Client: The target is a SnoaL-like polyketide cyclase from Actinomycetes: MIKDVVKRFYDEVLNVGDLDVADEIVGPEFAPRGGSVRGPEALKQTARYLRNAIPDLRFDIEDLIAEGDRVAIRWTLRGTHEGDFFGFPATGRPLEVRACVVFRLEDGKVAEIWPVIDSSSLPRAA

The starting nanobody is: QWQLVESGGGLVQAGGSLRLSCTASGFTFSRLYLGWYRQTAGNEREWVALILSSGEAHYADSVKGRFTISRDNAKNTVYLQMNSLKPEDTAVYYCTAVEIGFGLPAREYWGQGTPVTVSS

Predicted starting complex, target first:
Amino acid sequence: MIKDVVKRFYDEVLNVGDLDVADEIVGPEFAPRGGSVRGPEALKQTARYLRNAIPDLRFDIEDLIAEGDRVAIRWTLRGTHEGDFFGFPATGRPLEVRACVVFRLEDGKVAEIWPVIDSSSLPRAA
Amino acid sequence: QWQLVESGGGLVQAGGSLRLSCTASGFTFSRLYLGWYRQTAGNEREWVALILSSGEAHYADSVKGRFTISRDNAKNTVYLQMNSLKPEDTAVYYCTAVEIGFGLPAREYWGQGTPVTVSS
Repeated sequence: MIKDVVKRFYDEVLNVGDLDVADEIVGPEFAPRGGSVRGPEALKQTARYLRNAIPDLRFDIEDLIAEGDRVAIRWTLRGTHEGDFFGFPATGRPLEVRACVVFRLEDGKVAEIWPVIDSSSLPRAA
Repeated sequence: QWQLVESGGGLVQAGGSLRLSCTASGFTFSRLYLGWYRQTAGNEREWVALILSSGEAHYADSVKGRFTISRDNAKNTVYLQMNSLKPEDTAVYYCTAVEIGFGLPAREYWGQGTPVTVSS
């Protein structure tokens, strides 16, 4: 059940670009770490940024594990590096960025996250 | 609201040094990815350096070994130490910040720029 919320986060909002789904699955008081925007709009901003940088983006889910109110996901983000991404300029080359993220859900919506990006998988300047 | 303000630019002779500073306000500074770009007239902006929130630094090949990016989270400031300057380093230097949401980039911010001129 709560795994489905996290799957929709990646598959529907990020992969498909269906931003209205963010309103269904992100809590209104959610504030991502380091971000200035709260709630579903925070996810929509990330989705728009990513699509601009990687127009052919795809998150591939490698592992998805739930216990209690927590979901852990391991994913690989693939696509062509065509815009600024994490402050790195476009290289025109394939991306393969890896991460592990823990989600906490509250009332069936994303309330908190703890992401860890594999920095060795970030792009390098051409 | 947020602001990025650069300082430290100016005129310097080839072989000299300058230290650029960029102060950020209105952000959770310690979580930003911070960087420098530069631009000459009539050209696209060229990436120079980036420092991650972890402190890990990355450089363009053209400046590696001569420039050092660093951050002081207590002062909300990112620095670019530019040594062994060449006339080719003449440009307007822009500070950048990337705001991270969900472990992924969400927004990119730019300062107004500080001009650097390296004379022969």

Consultant: The structures are modelled, so every effect on binding is a prediction rather than a measurement.

Client: Numbering sequentially along each chain, what does serine in place of the binder's Ile100 do?

Consultant: Ile100, in CDR3, rests against the target's Phe86. With serine, computed binding goes down. No reliable pose emerges, but losing a hydrophobic side chain beside an aromatic ring is a plausible cause. The starting design remains the baseline.

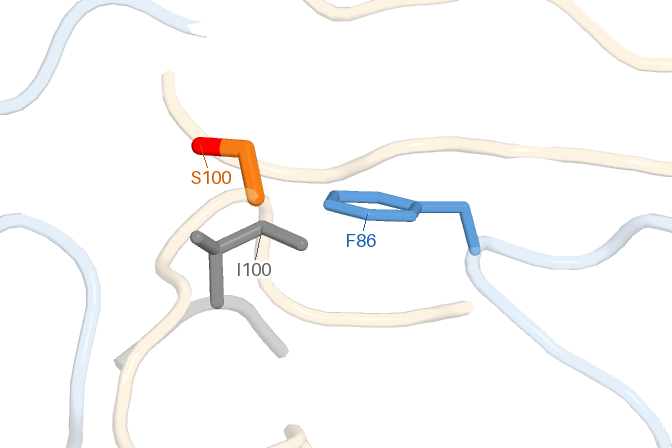
Serine in place of Ile100, overlaid on the baseline pose near target Phe86, with the old side chain gray, the new one orange and the target blue. Each close-up shows one of several predicted models, with close polar atoms joined by dashes; the text follows the consensus of the predictions, so the two can differ.

Client: And asparagine in place of Gly101?

Consultant: This CDR3 glycine only grazes the target's Pro32 and Thr46. The substitution is predicted to strengthen binding greatly. Asparagine lies against Pro32 and hydrogen-bonds to the backbone of target Ala42, which probably anchors the loop. Elsewhere, binder Leu52 meets target Leu122, while binder Tyr37 loses its hydrogen bond to target Asp84. This candidate becomes the baseline.

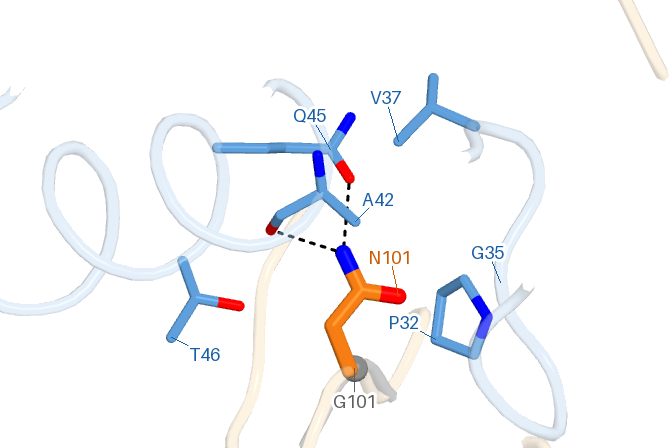
Asparagine in place of Gly101, with target Pro32, Ala42 and Thr46.

Client: What about asparagine in place of Ile100?

Consultant: The isoleucine still touches target Phe86. Computed binding goes down sharply, so Ile100 stays. Asparagine keeps that contact and adds a backbone hydrogen bond to target Gly35, but binder Trp47, Leu52 and Glu56 lose contacts. As with serine, a polar group seems a poor neighbour for the ring.

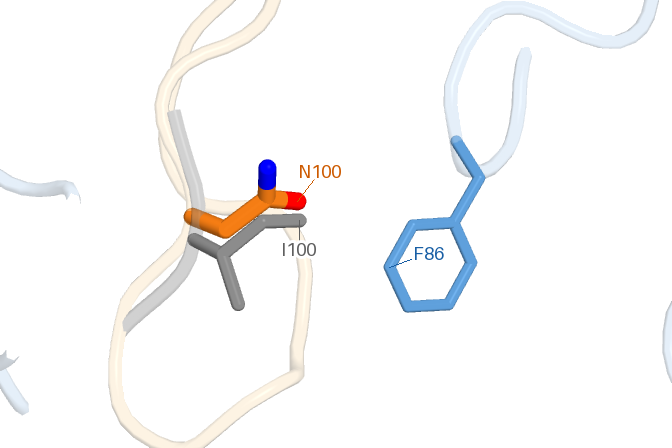
Asparagine in place of Ile100, beside target Phe86.

Client: How does leucine in place of His58 fare?

Consultant: His58, in CDR2, sits against target Phe88. Leucine is predicted to be very harmful and is not kept. This candidate cannot be placed with confidence; perhaps a flat ring suits Phe88 better than a branched chain.

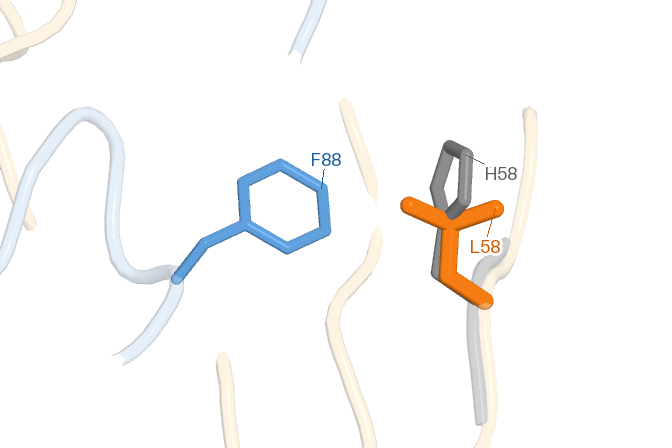
Leucine in place of His58, overlaid on the baseline pose beside target Phe88.

Client: And glutamate in place of Arg31?

Consultant: Arg31, in CDR1, touches target Arg33 and Gly34, bringing positive charges together. Glutamate is predicted to boost binding. It touches the same residues with no salt bridge evident, so the gain probably comes from relieving repulsion. Glu31 joins the baseline.

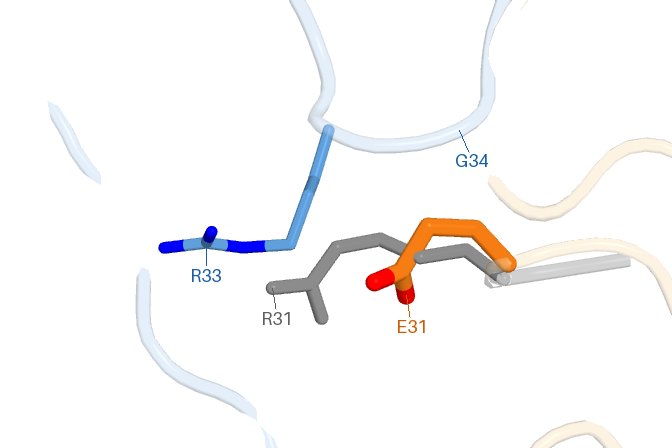
Glutamate in place of Arg31, with target Arg33 and Gly34.

Client: What does phenylalanine in place of Tyr33 do?

Consultant: This CDR1 tyrosine leans on target Phe86. Computed binding goes down, and tyrosine stays. Phenylalanine keeps Phe86 and reaches target Leu122, but binder Asn101 loses its hydrogen bond to target Ala42. That loss may outweigh the contacts gained here and elsewhere.

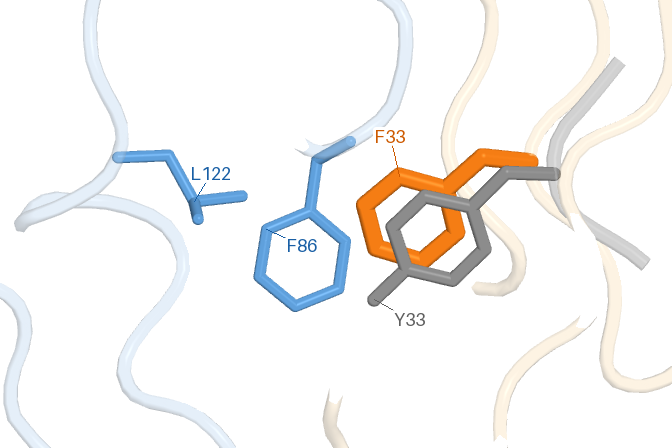
Phenylalanine in place of Tyr33, with target Phe86 and Leu122.

Client: What about tyrosine in place of Pro105?

Consultant: Pro105, in CDR3, nestles among the target's Tyr49, Leu50, Phe85 and Phe86. Tyrosine is predicted to weaken binding greatly, leaving the baseline unchanged. There is no dependable pose to inspect, but proline's compact ring probably both fits this patch and shapes the loop.

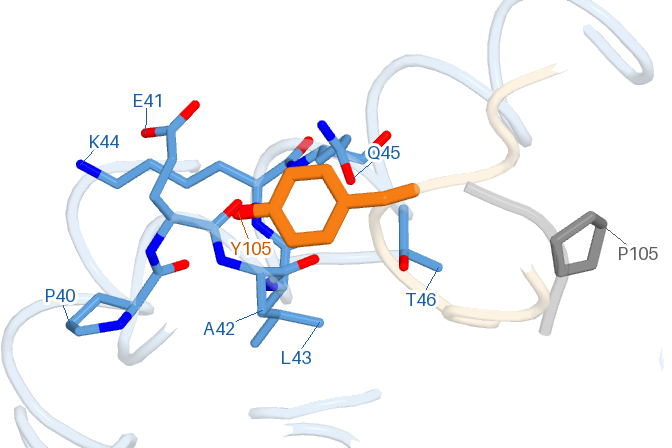
Tyrosine in place of Pro105, overlaid on the baseline pose, with target residues Pro40 through Thr46.

Client: And phenylalanine in place of Leu104?

Consultant: Leu104, also in CDR3, contacts target Thr46 and Leu50 on a helix and Phe59 and Trp75 on strands. Computed binding goes down steeply, so leucine stays. The new contacts are uncertain, though a larger, rigid ring may not fit this pocket.

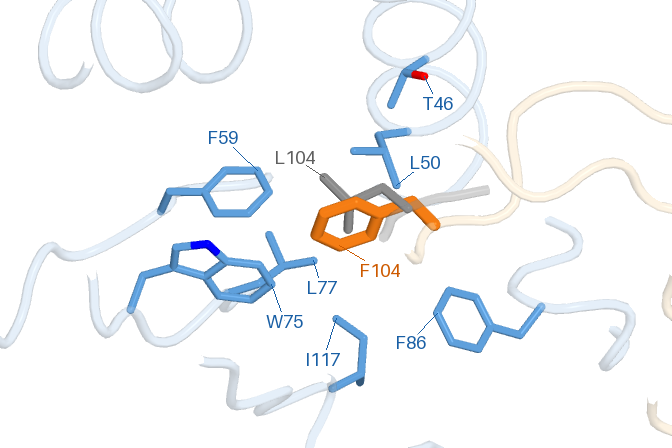
Phenylalanine in place of Leu104, with target Thr46, Leu50, Phe59 and Trp75.

Client: What happens with glycine in place of Asn101?

Consultant: Asn101 touches target Pro32 and bonds to the Ala42 backbone. Reverting is predicted to diminish binding greatly. Glycine merely brushes target Pro32 and Thr46, and the return of binder Tyr37's bond to target Asp84 does not compensate. This supports an anchoring role for Asn101, which stays.

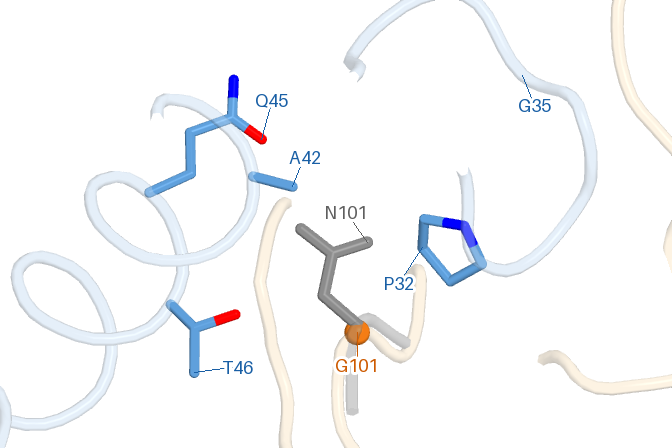
Glycine in place of Asn101, with target Pro32, Ala42 and Thr46.

Client: How about lysine in place of Glu108?

Consultant: Glu108, in CDR3, touches and hydrogen-bonds to target Tyr49, but lies near the similarly negative Asp84. With lysine, computed binding goes up. It gives up Tyr49 and forms a salt bridge with Asp84, so turning repulsion into attraction is the likely benefit. Binder Ile100 also gains a backbone hydrogen bond to target Gly35, and binder Leu52 meets target Phe88, although binder Glu56 loses its bond to target Ser119. Lys108 enters the baseline.

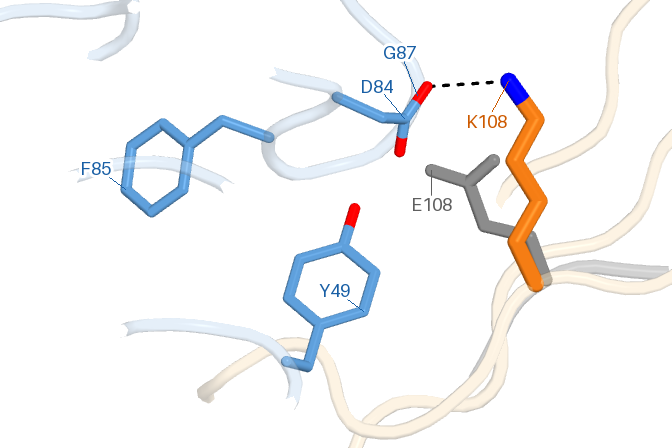
Lysine in place of Glu108, with target Tyr49 and Asp84.

Client: And leucine in place of Pro105?

Consultant: In this baseline, proline touches the same hydrophobic patch, and its backbone hydrogen-bonds to target Thr46. Leucine is predicted to be very harmful, so proline stays. No trustworthy pose results. Taken with tyrosine, this suggests that hydrophobic bulk cannot replace proline's shape and rigidity.

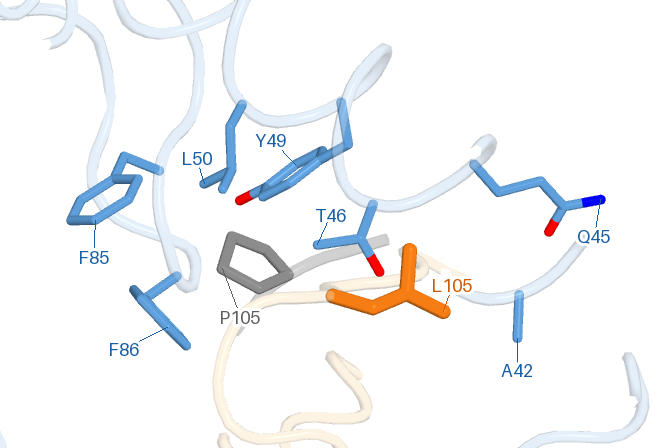
Leucine in place of Pro105, with target Thr46, Tyr49, Leu50, Phe85 and Phe86.

Client: What does valine in place of Leu104 do?

Consultant: Leucine now contacts target Thr46, Phe59 and Trp75. Valine is predicted to weaken binding substantially and is dropped. It keeps Phe59 and Trp75 and trades Thr46 for target Leu50, but binder Ile100, Asn101 and Pro105 all lose hydrogen bonds. The shorter branch may make the loop settle differently.

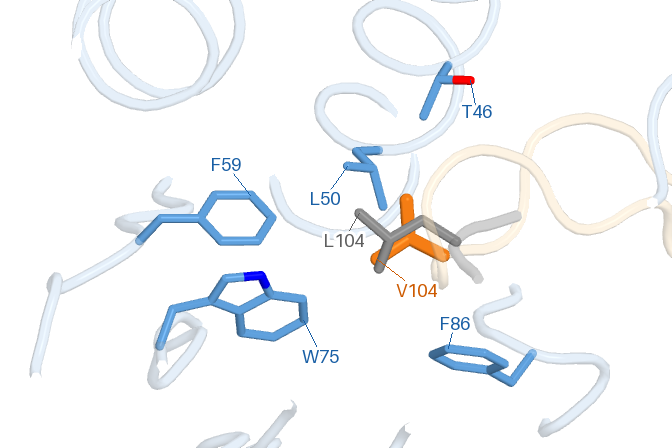
Valine in place of Leu104, with target Thr46, Leu50, Phe59 and Trp75.

Client: What about arginine in place of Phe102?

Consultant: Phe102, in CDR3, sits among target Phe9, Phe30, Leu43, Thr46 and Ile113. Computed binding goes far down, and phenylalanine stays. Arginine lies against target Arg33 instead, the pose shifts, and binder Glu31, Tyr33 and Glu99 lose contacts. The largely nonpolar pocket probably cannot accommodate a charge.

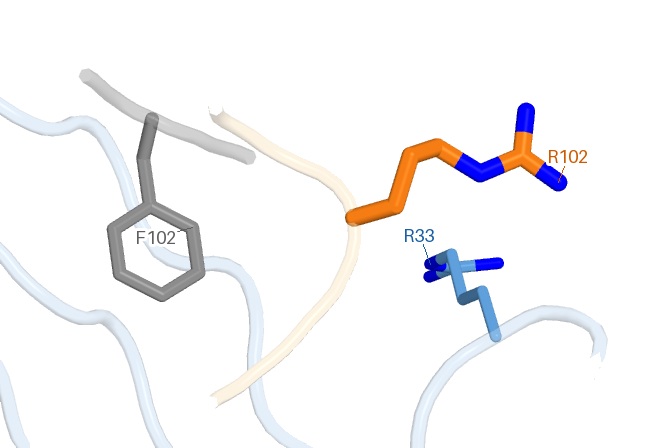
Arginine in place of Phe102 near target Arg33, with the baseline binder overlaid on the new pose.

Client: And asparagine in place of Leu104?

Consultant: Leucine's partners are again target Thr46, Phe59 and Trp75. Asparagine is predicted to diminish binding severely, so the baseline stands. Its placement is unresolved, but it is polar and close to leucine in size. Together with phenylalanine and valine, it suggests that both shape and hydrophobicity matter here.

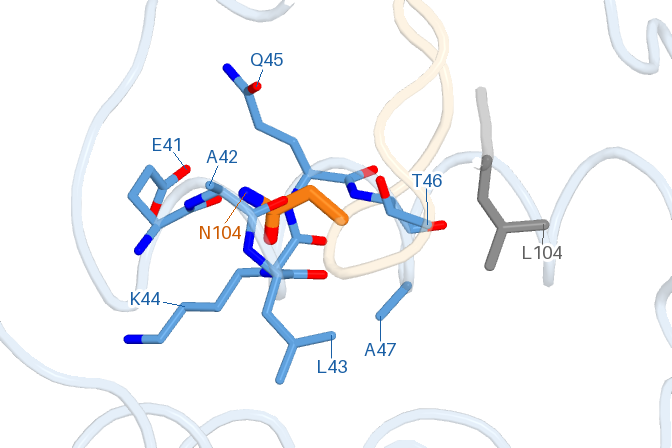
Asparagine in place of Leu104, overlaid on the baseline pose, with target residues Glu41 through Ala47.

Client: With Lys108 present, what does phenylalanine in place of Tyr33 do?

Consultant: Tyrosine still rests on target Phe86. This time the substitution is predicted to be harmless, with binding about level. Phenylalanine keeps the same contact, so the hydroxyl seems dispensable in this setting. With no gain, Tyr33 stays.

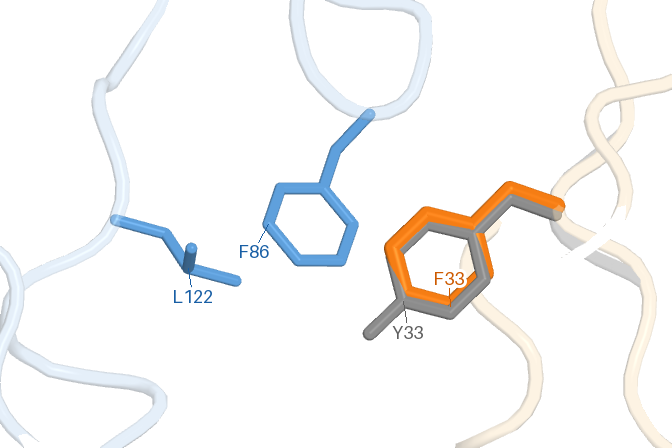
Phenylalanine in place of Tyr33, shown with target Phe86 and Leu122.

Client: Which candidate is best overall?

Consultant: The one carrying Glu31, Asn101 and Lys108, predicted to bind far more strongly than the start, with a confidently modelled interface: QWQLVESGGGLVQAGGSLRLSCTASGFTFSELYLGWYRQTAGNEREWVALILSSGEAHYADSVKGRFTISRDNAKNTVYLQMNSLKPEDTAVYYCTAVEINFGLPARKYWGQGTPVTVSS

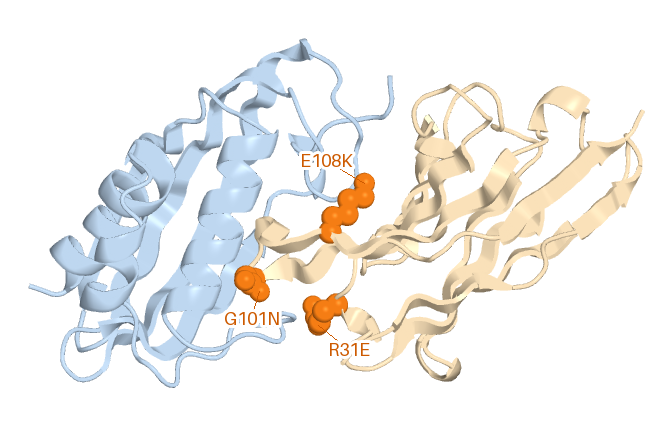
The whole final complex, with the target pale blue, the binder pale orange and the side chains that differ from the start as orange spheres.

Client: What does this target want from a binder?

Consultant: The predictions favor a closely fitted CDR3: aromatic Phe102 in its nonpolar pocket, leucine at 104, compact proline at 105 and hydrophobic Ile100 against target Phe86. Asparagine at 101 adds a hydrogen bond to the target's backbone. Around that core, they favor glutamate at 31 near target Arg33, lysine at 108 opposite target Asp84, and histidine at 58 against target Phe88. Tyrosine is the safer ring at binder position 33.

They disfavor like charges facing each other, polar or charged side chains at 100, 102 and 104, glycine at 101, and even hydrophobic replacements that alter the shape at 58, 104 or 105.